# Minibinder variants against ZapA

Target, cell division protein ZapA from Gammaproteobacteria: MSTPVTVTVNILDKEYRISCTEDERLSLETSAQYLDNKMSEIRKSGRIVGLDRIAVMAGLNITHDLITEGGEKDGLNLDLTGKINALSNKVEFALNNFTK

Starting binder, 67 residues: MSERAKKILEKALSMMTPEEREGIERFFETLMSSDDGFENYSSDEIASPMIFFTIKLLIAAKKLKKQ

Backbone model:
Amino acid sequence: MSTPVTVTVNILDKEYRISCTEDERLSLETSAQYLDNKMSEIRKSGRIVGLDRIAVMAGLNITHDLITEGGEKDGLNLDLTGKINALSNKVEFALNNFTK
Amino acid sequence: MSERAKKILEKALSMMTPEEREGIERFFETLMSSDDGFENYSSDEIASPMIFFTIKLLIAAKKLKKQ
Repeated sequence: MSTPVTVTVNILDKEYRISCTEDERLSLETSAQYLDNKMSEIRKSGRIVGLDRIAVMAGLNITHDLITEGGEKDGLNLDLTGKINALSNKVEFALNNFTK
Repeated sequence: MSERAKKILEKALSMMTPEEREGIERFFETLMSSDDGFENYSSDEIASPMIFFTIKLLIAAKKLKKQ
């Protein structure tokens, strides 16, 4: 069936090792490049400083797009607090239902 | 949350080990418990789980895009 492997990806000039199945390797590499592009855009804007905040902002933007059916784009999203609250509540609720 | 969003999240979680899921749960609990969310943690302690989670979500969404 699927065999776990570890793939090394580069995001903002740092290496991350992420596990996946072998059939997921190409999808993982493509997704990492997409995330790197989004994080790079946020860094270049100069409005958000710190790898942690850049990663949270990029991740929440991507998650929001996926939840709203993945086609809608707003380049740099400036409503950070509202999106963090809404997404965090949705993820926490789903995780509680799944793991409790 | 829409049914599509729930399926994407559930798929992403199924692609994680129990240890990875537990780590993601703690990470989001940290985000929800603090207004800034980050003052007691290094940048890598926040960035790494967020990067990991986001990549898993993207893979899950791709897998579910084809019915």

The binder has three helices. Helix 3 lies along a largely hydrophobic ZapA surface formed by the strand residues Ile11, Tyr16 and Ile18 and helical residues from Glu24 to Leu66. Helices 1 and 2 meet the target's C-terminal helix around Val91 and Leu95. All structures here are modeled, so every effect on binding is a prediction. Mutations are in the binder, and each variant is built on and compared with the baseline, the best design up to that point.

1. p.Ile59Met changes a helix 3 residue that touches ZapA Glu24, Ser27 and Leu28. Predicted binding shows a gain over the starting design, and this variant becomes the baseline. Met59 keeps the same partners, while binder Lys62 gains a hydrogen bond to ZapA Ser31 and binder Ile8 meets ZapA Ile67. The flexible, unbranched methionine may fit this partly polar patch more easily.

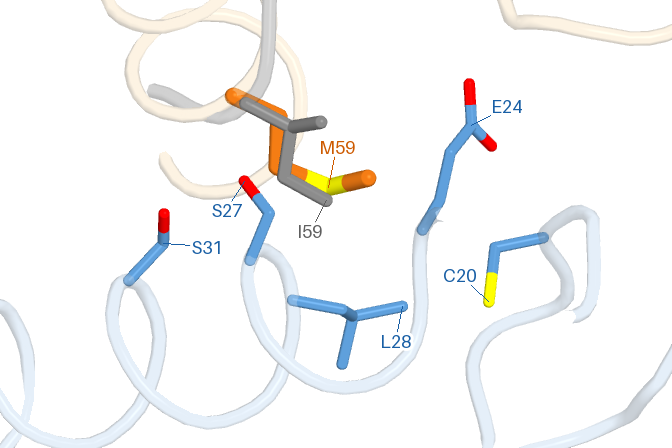
p.Ile59Met near ZapA Glu24, Ser27 and Leu28, with the old side chain gray, the new one orange and target residues blue. Dashes in these pictures mark polar contacts in a single prediction; only those that persist from model to model count as bonds in the text.

2. p.Phe53Leu replaces a helix 3 ring that rests against ZapA Val91. The bottom line is poorer predicted binding. Leu53 has no lasting target contact, the binder shifts, and helix 1 loses contacts with ZapA Ile67, Lys90 and Phe93. Leucine is probably too short to reach the C-terminal helix.

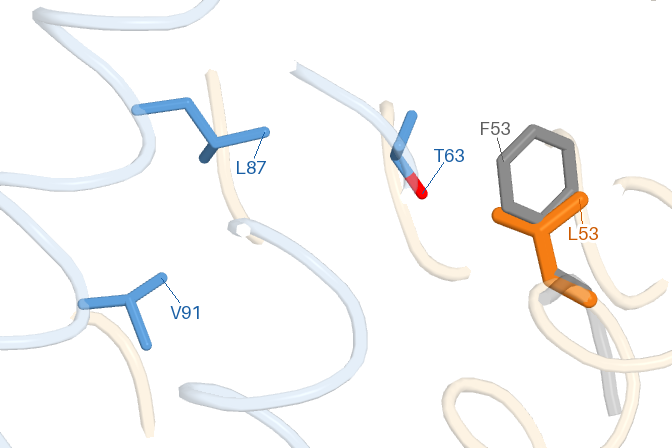
p.Phe53Leu with ZapA Thr63, Leu87 and Val91.

3. p.Leu9Phe + p.Glu25Lys alters Leu9 in helix 1, which touches ZapA Ile67, Lys90 and Ala94, and Glu25 in helix 2, which touches ZapA Leu95. Predicted binding goes up, and both mutations enter the baseline. Phe9 keeps the old partners and adds ZapA Thr63, Leu87 and Val91, while Lys25 stays against Leu95. The ring plausibly fills the space between two target helices, though its share cannot be separated from that of the charge reversal.

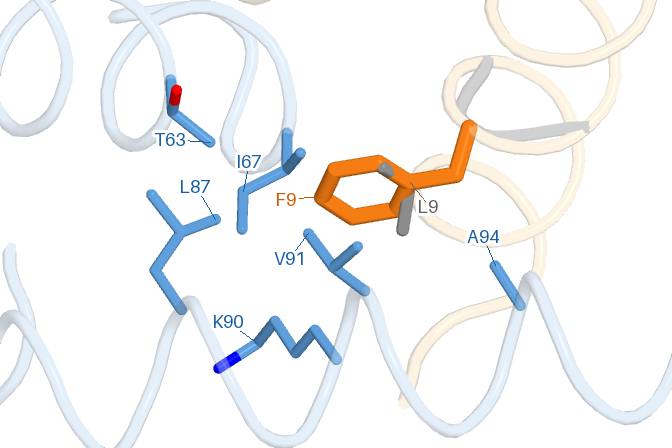
p.Leu9Phe among ZapA Thr63, Ile67, Leu87, Lys90, Val91 and Ala94.

4. p.Leu13Phe enlarges a helix 1 residue lying against ZapA Ala94, Leu95 and Phe98. What this does, basically, is leave predicted binding as it was, so the baseline keeps leucine. Phe13 touches the same residues, suggesting that the patch accepts a ring but offers it little extra.

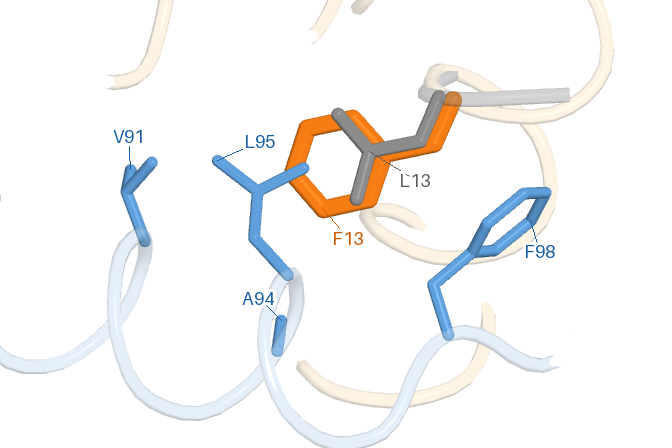
p.Leu13Phe beside ZapA Ala94, Leu95 and Phe98.

5. p.Leu13Phe + p.Met32Phe repeats that mutation by ZapA Ala94, Leu95 and Phe98, and changes Met32 in helix 2, which touches ZapA Ser88. In the model, the binder appears to bind less tightly. Both rings keep the old partners, and the backbone of binder Phe28 gains a hydrogen bond to Ser88. Since Phe13 alone is neutral, Phe32 is the likelier cause, perhaps being too bulky beside a small polar serine.

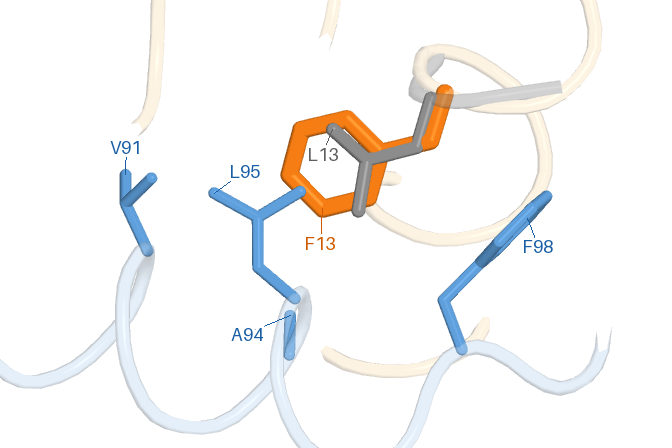
p.Leu13Phe, one of this variant's mutations, near ZapA Val91, Ala94, Leu95 and Phe98.

6. p.Phe53Leu + p.Met59Leu changes Phe53, now against ZapA Leu87 and Val91, and Met59, against ZapA Glu24, Ser27 and Leu28. The predicted result is a large loss relative to the baseline. Leu53 only grazes its partners, and Leu59 loses Glu24. Leu53 is already unfavorable alone in variant 2, and the shorter reach at 59 may add to the cost.

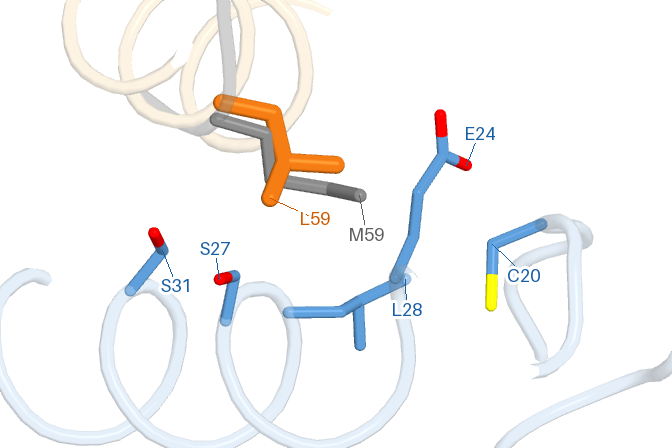
p.Met59Leu with ZapA Glu24, Ser27 and Leu28.

7. p.Phe9Arg + p.Phe28Leu removes the ring between ZapA Thr63, Ile67 and the C-terminal helix, along with a helix 2 ring touching ZapA Leu87, Ser88 and Val91. The bottom line is much poorer predicted binding. Arg9 gives up the pocket and merely brushes ZapA Asn97, while Leu28 touches Val91 and Leu95. A charged group is probably ill suited to that largely nonpolar pocket, although both mutations may contribute.

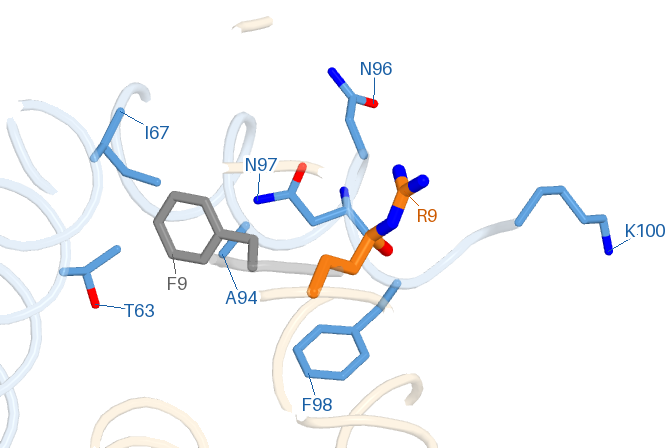
p.Phe9Arg with ZapA Thr63, Ile67, Ala94 and Asn97.

8. p.Phe38Ile + p.Phe52Tyr alters loop residue Phe38, which touches ZapA Arg53 and Val56, and Phe52 in helix 3, which touches ZapA Ile18. Predicted binding goes down sharply. Both positions keep their partners, with Ile38 adding ZapA Leu80 and Tyr52 adding ZapA Tyr16. Farther away, binder Arg4 and Ile8 lose contacts at ZapA Leu66 and Ile67. The local contacts do not explain the drop.

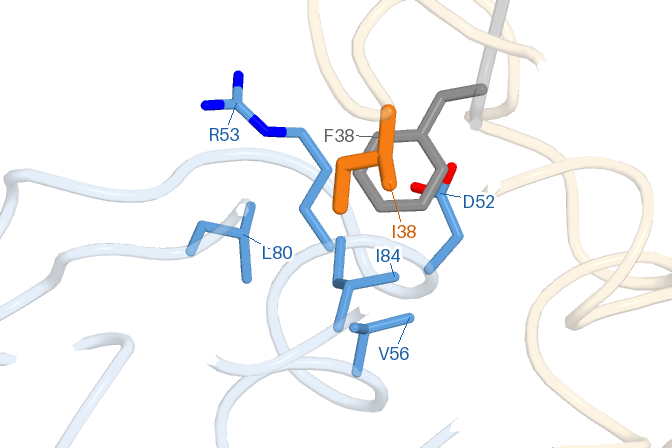
p.Phe38Ile near ZapA Arg53, Val56 and Leu80.

9. p.Phe28Leu, now alone, shrinks the residue touching ZapA Leu87, Ser88 and Val91. Its effect is to reduce predicted binding. Leu28 retains only Val91, so the ring's breadth seems necessary to cover this stretch of helix. The larger loss in variant 7 suggests that Arg9 carries a cost of its own.

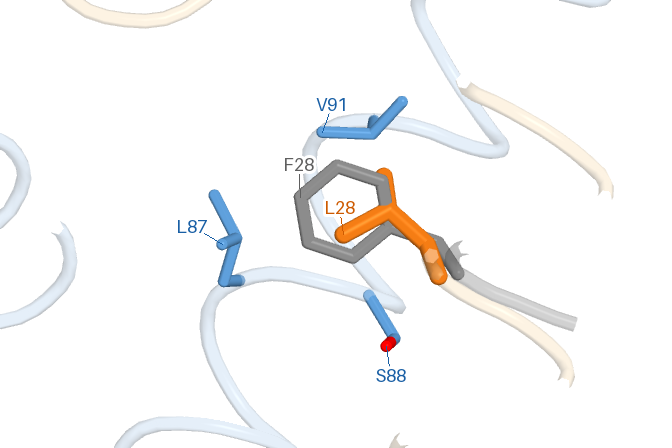
p.Phe28Leu beside ZapA Leu87, Ser88 and Val91.

10. p.Asn40Lys changes a loop residue with no persistent target contact. The modeled binder appears to hold ZapA less tightly. Lys40 makes no lasting contact either, so the interface offers no explanation, though loop shape or charge could matter.

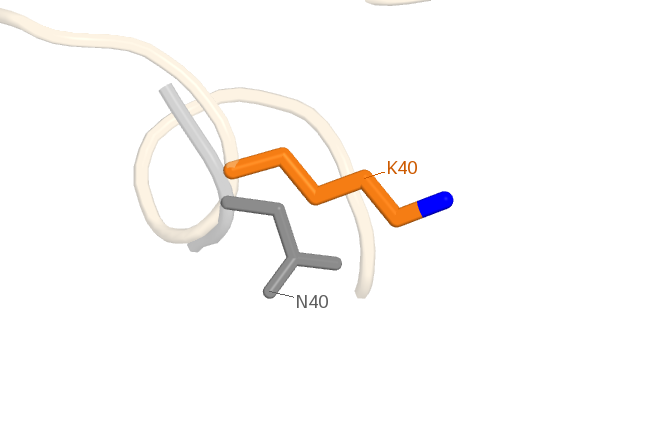
p.Asn40Lys, with no target residue close enough to draw.

11. p.Glu20Asp shortens a helix 2 side chain that hydrogen-bonds to ZapA Ser19. The predicted result is parity with the baseline, which keeps glutamate. Asp20 loses the bond, implying that it contributes little.

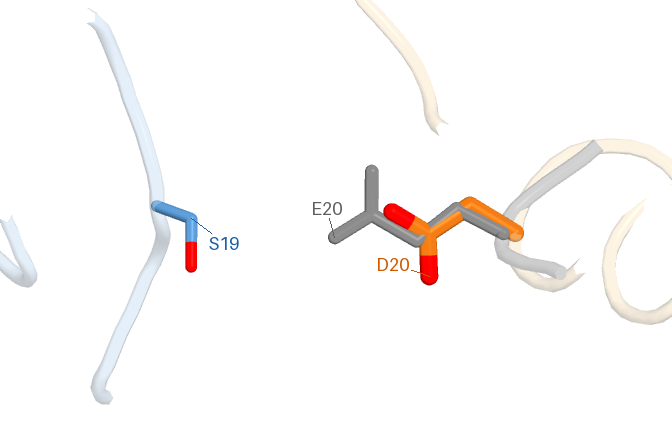
p.Glu20Asp near ZapA Ser19.

12. p.Arg21Ile + p.Met59Ser replaces Arg21 in helix 2, which lies along ZapA Leu95 and Phe98, and Met59, by ZapA Glu24, Ser27 and Leu28. The bottom line is far poorer predicted binding. Ile21 only skims ZapA Thr99. Ser59 hydrogen-bonds to Ser27 and, through its backbone, to ZapA Ser31, but loses Glu24 and Leu28. The new bonds apparently cannot replace the surface covered by two long side chains.

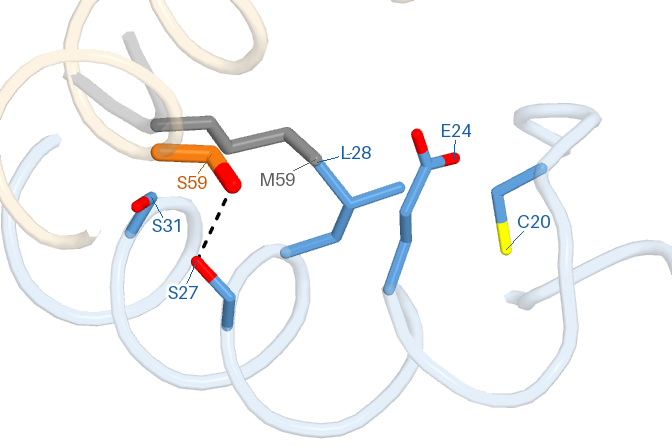
p.Met59Ser with ZapA Glu24, Ser27, Leu28 and Ser31.

13. p.Met50Leu changes a helix 3 residue lying over ZapA Ala55, Val56 and Gly59. Predicted binding goes down steeply. Leu50 no longer reaches Gly59, and binder Arg4, Phe9 and Phe38 each lose a contact. Slender methionine probably fits the hollow left by the glycine in a way that branched leucine cannot.

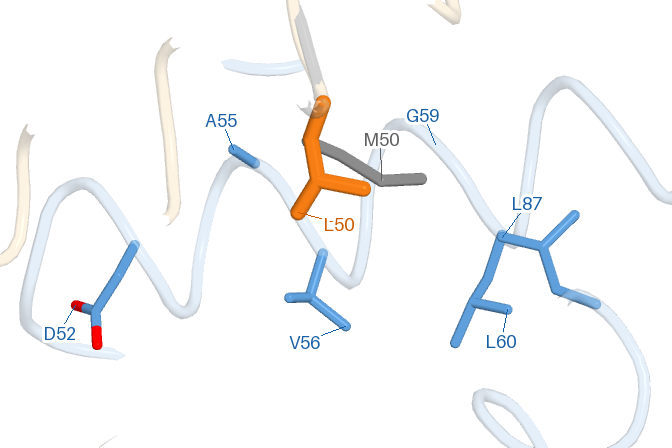
p.Met50Leu over ZapA Ala55, Val56 and Gly59.

14. p.Met15Ile alters a helix 1 residue that only grazes ZapA Glu24. What it does is reduce predicted binding. Ile15 is just as marginal, while binder Phe53 loses ZapA Leu87. The cause is unclear, but the β-branched side chain may disturb the binder's own packing.

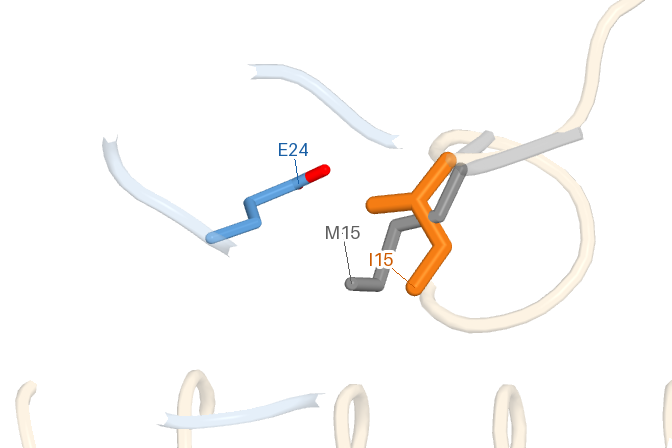
p.Met15Ile near ZapA Glu24.

15. p.Met32His + p.Phe38Tyr changes the residues touching ZapA Ser88 and ZapA Arg53 and Val56, respectively. The binder is predicted to bind less tightly. His32 adds a contact with ZapA Asn85 and a hydrogen bond to ZapA Asn89, but Tyr38 loses Arg53, and binder Glu29 comes close to ZapA Glu92. The lost contact and the like charges may outweigh the gains, with neither mutation isolated.

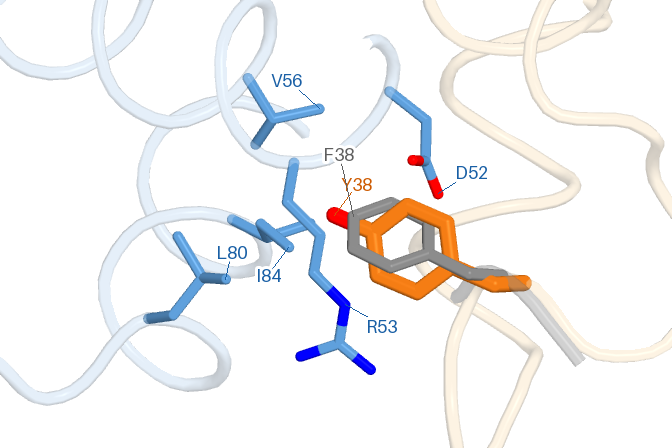
p.Phe38Tyr beside ZapA Arg53 and Val56.

16. p.Glu20Arg + p.Phe52Ala replaces the hydrogen-bond partner of ZapA Ser19 and the ring against ZapA Ile18. The result is a large predicted loss. Arg20 has no stable contact, and Ala52 hardly reaches Ile18. Because the Ser19 bond looks dispensable in variant 11, uncovering Ile18 is the likelier cause, though the charge reversal is not tested alone.

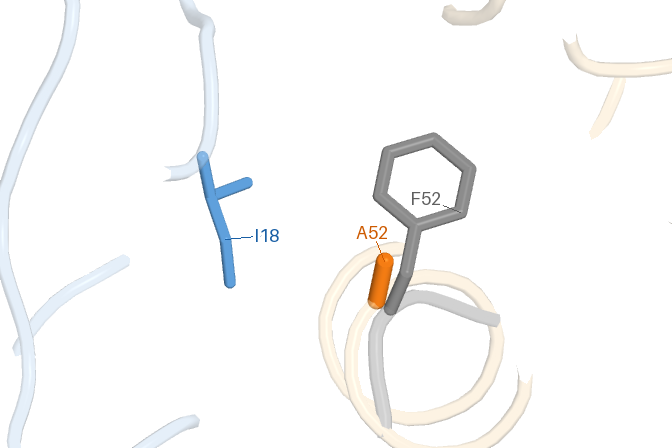
p.Phe52Ala next to ZapA Ile18.

17. p.Phe52Leu + p.Lys63Glu changes the same ring by ZapA Ile18, plus Lys63 in helix 3, which forms a salt bridge with ZapA Glu24. The bottom line is much poorer predicted binding. Leu52 still touches Ile18, but Glu63 loses contact with the target, and binder Arg4 loses ZapA Leu66 and Ile67. Putting an acid opposite Glu24 is a plausible cause, and the smaller residue at 52 may contribute.

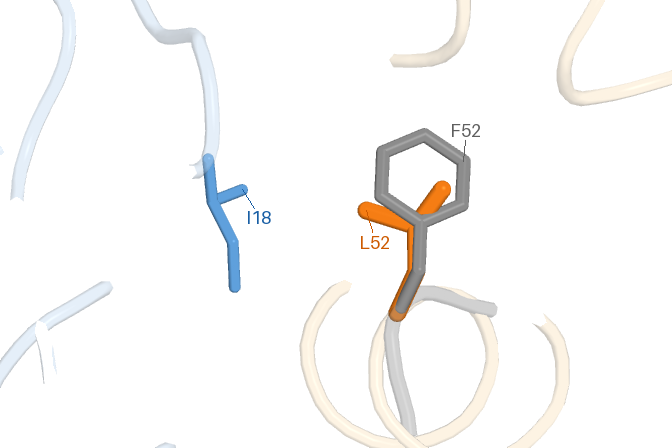
p.Phe52Leu next to ZapA Ile18.

The best design is variant 3, carrying p.Leu9Phe + p.Glu25Lys + p.Ile59Met. It is predicted to bind far better than the starting design, and its interface is modeled with confidence.

Final binder: MSERAKKIFEKALSMMTPEEREGIKRFFETLMSSDDGFENYSSDEIASPMIFFTIKLLMAAKKLKKQ

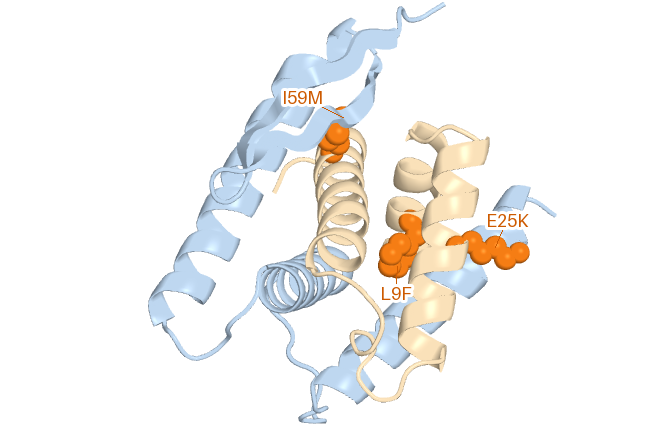
The final complex, with ZapA pale blue, the binder pale orange and side chains that differ from the start as orange spheres.

Against ZapA, the predictions favor a hydrophobic helix 3 face, where binder Ile51, Thr54, Ile55 and Leu58 provide broad but untested contacts. They favor methionine at binder position 50, over ZapA Gly59, and at 59, beside ZapA Leu28. Phenylalanines at binder positions 9, 28 and 53 cover ZapA Leu87 and Val91, with Phe9 supported only by paired mutations. Paired mutations also argue for keeping binder Phe38, Phe52, Met32, Arg21 and the Lys63 salt bridge. Position 13 accepts leucine or phenylalanine, and position 20 either acid. The predictions disfavor shrinking the rings, putting charge into the pocket at 9, facing ZapA Glu24 with an acid, and trading nonpolar coverage for hydrogen bonds. They also favor leaving binder Met15 and Asn40 alone, despite their scant contact with the target.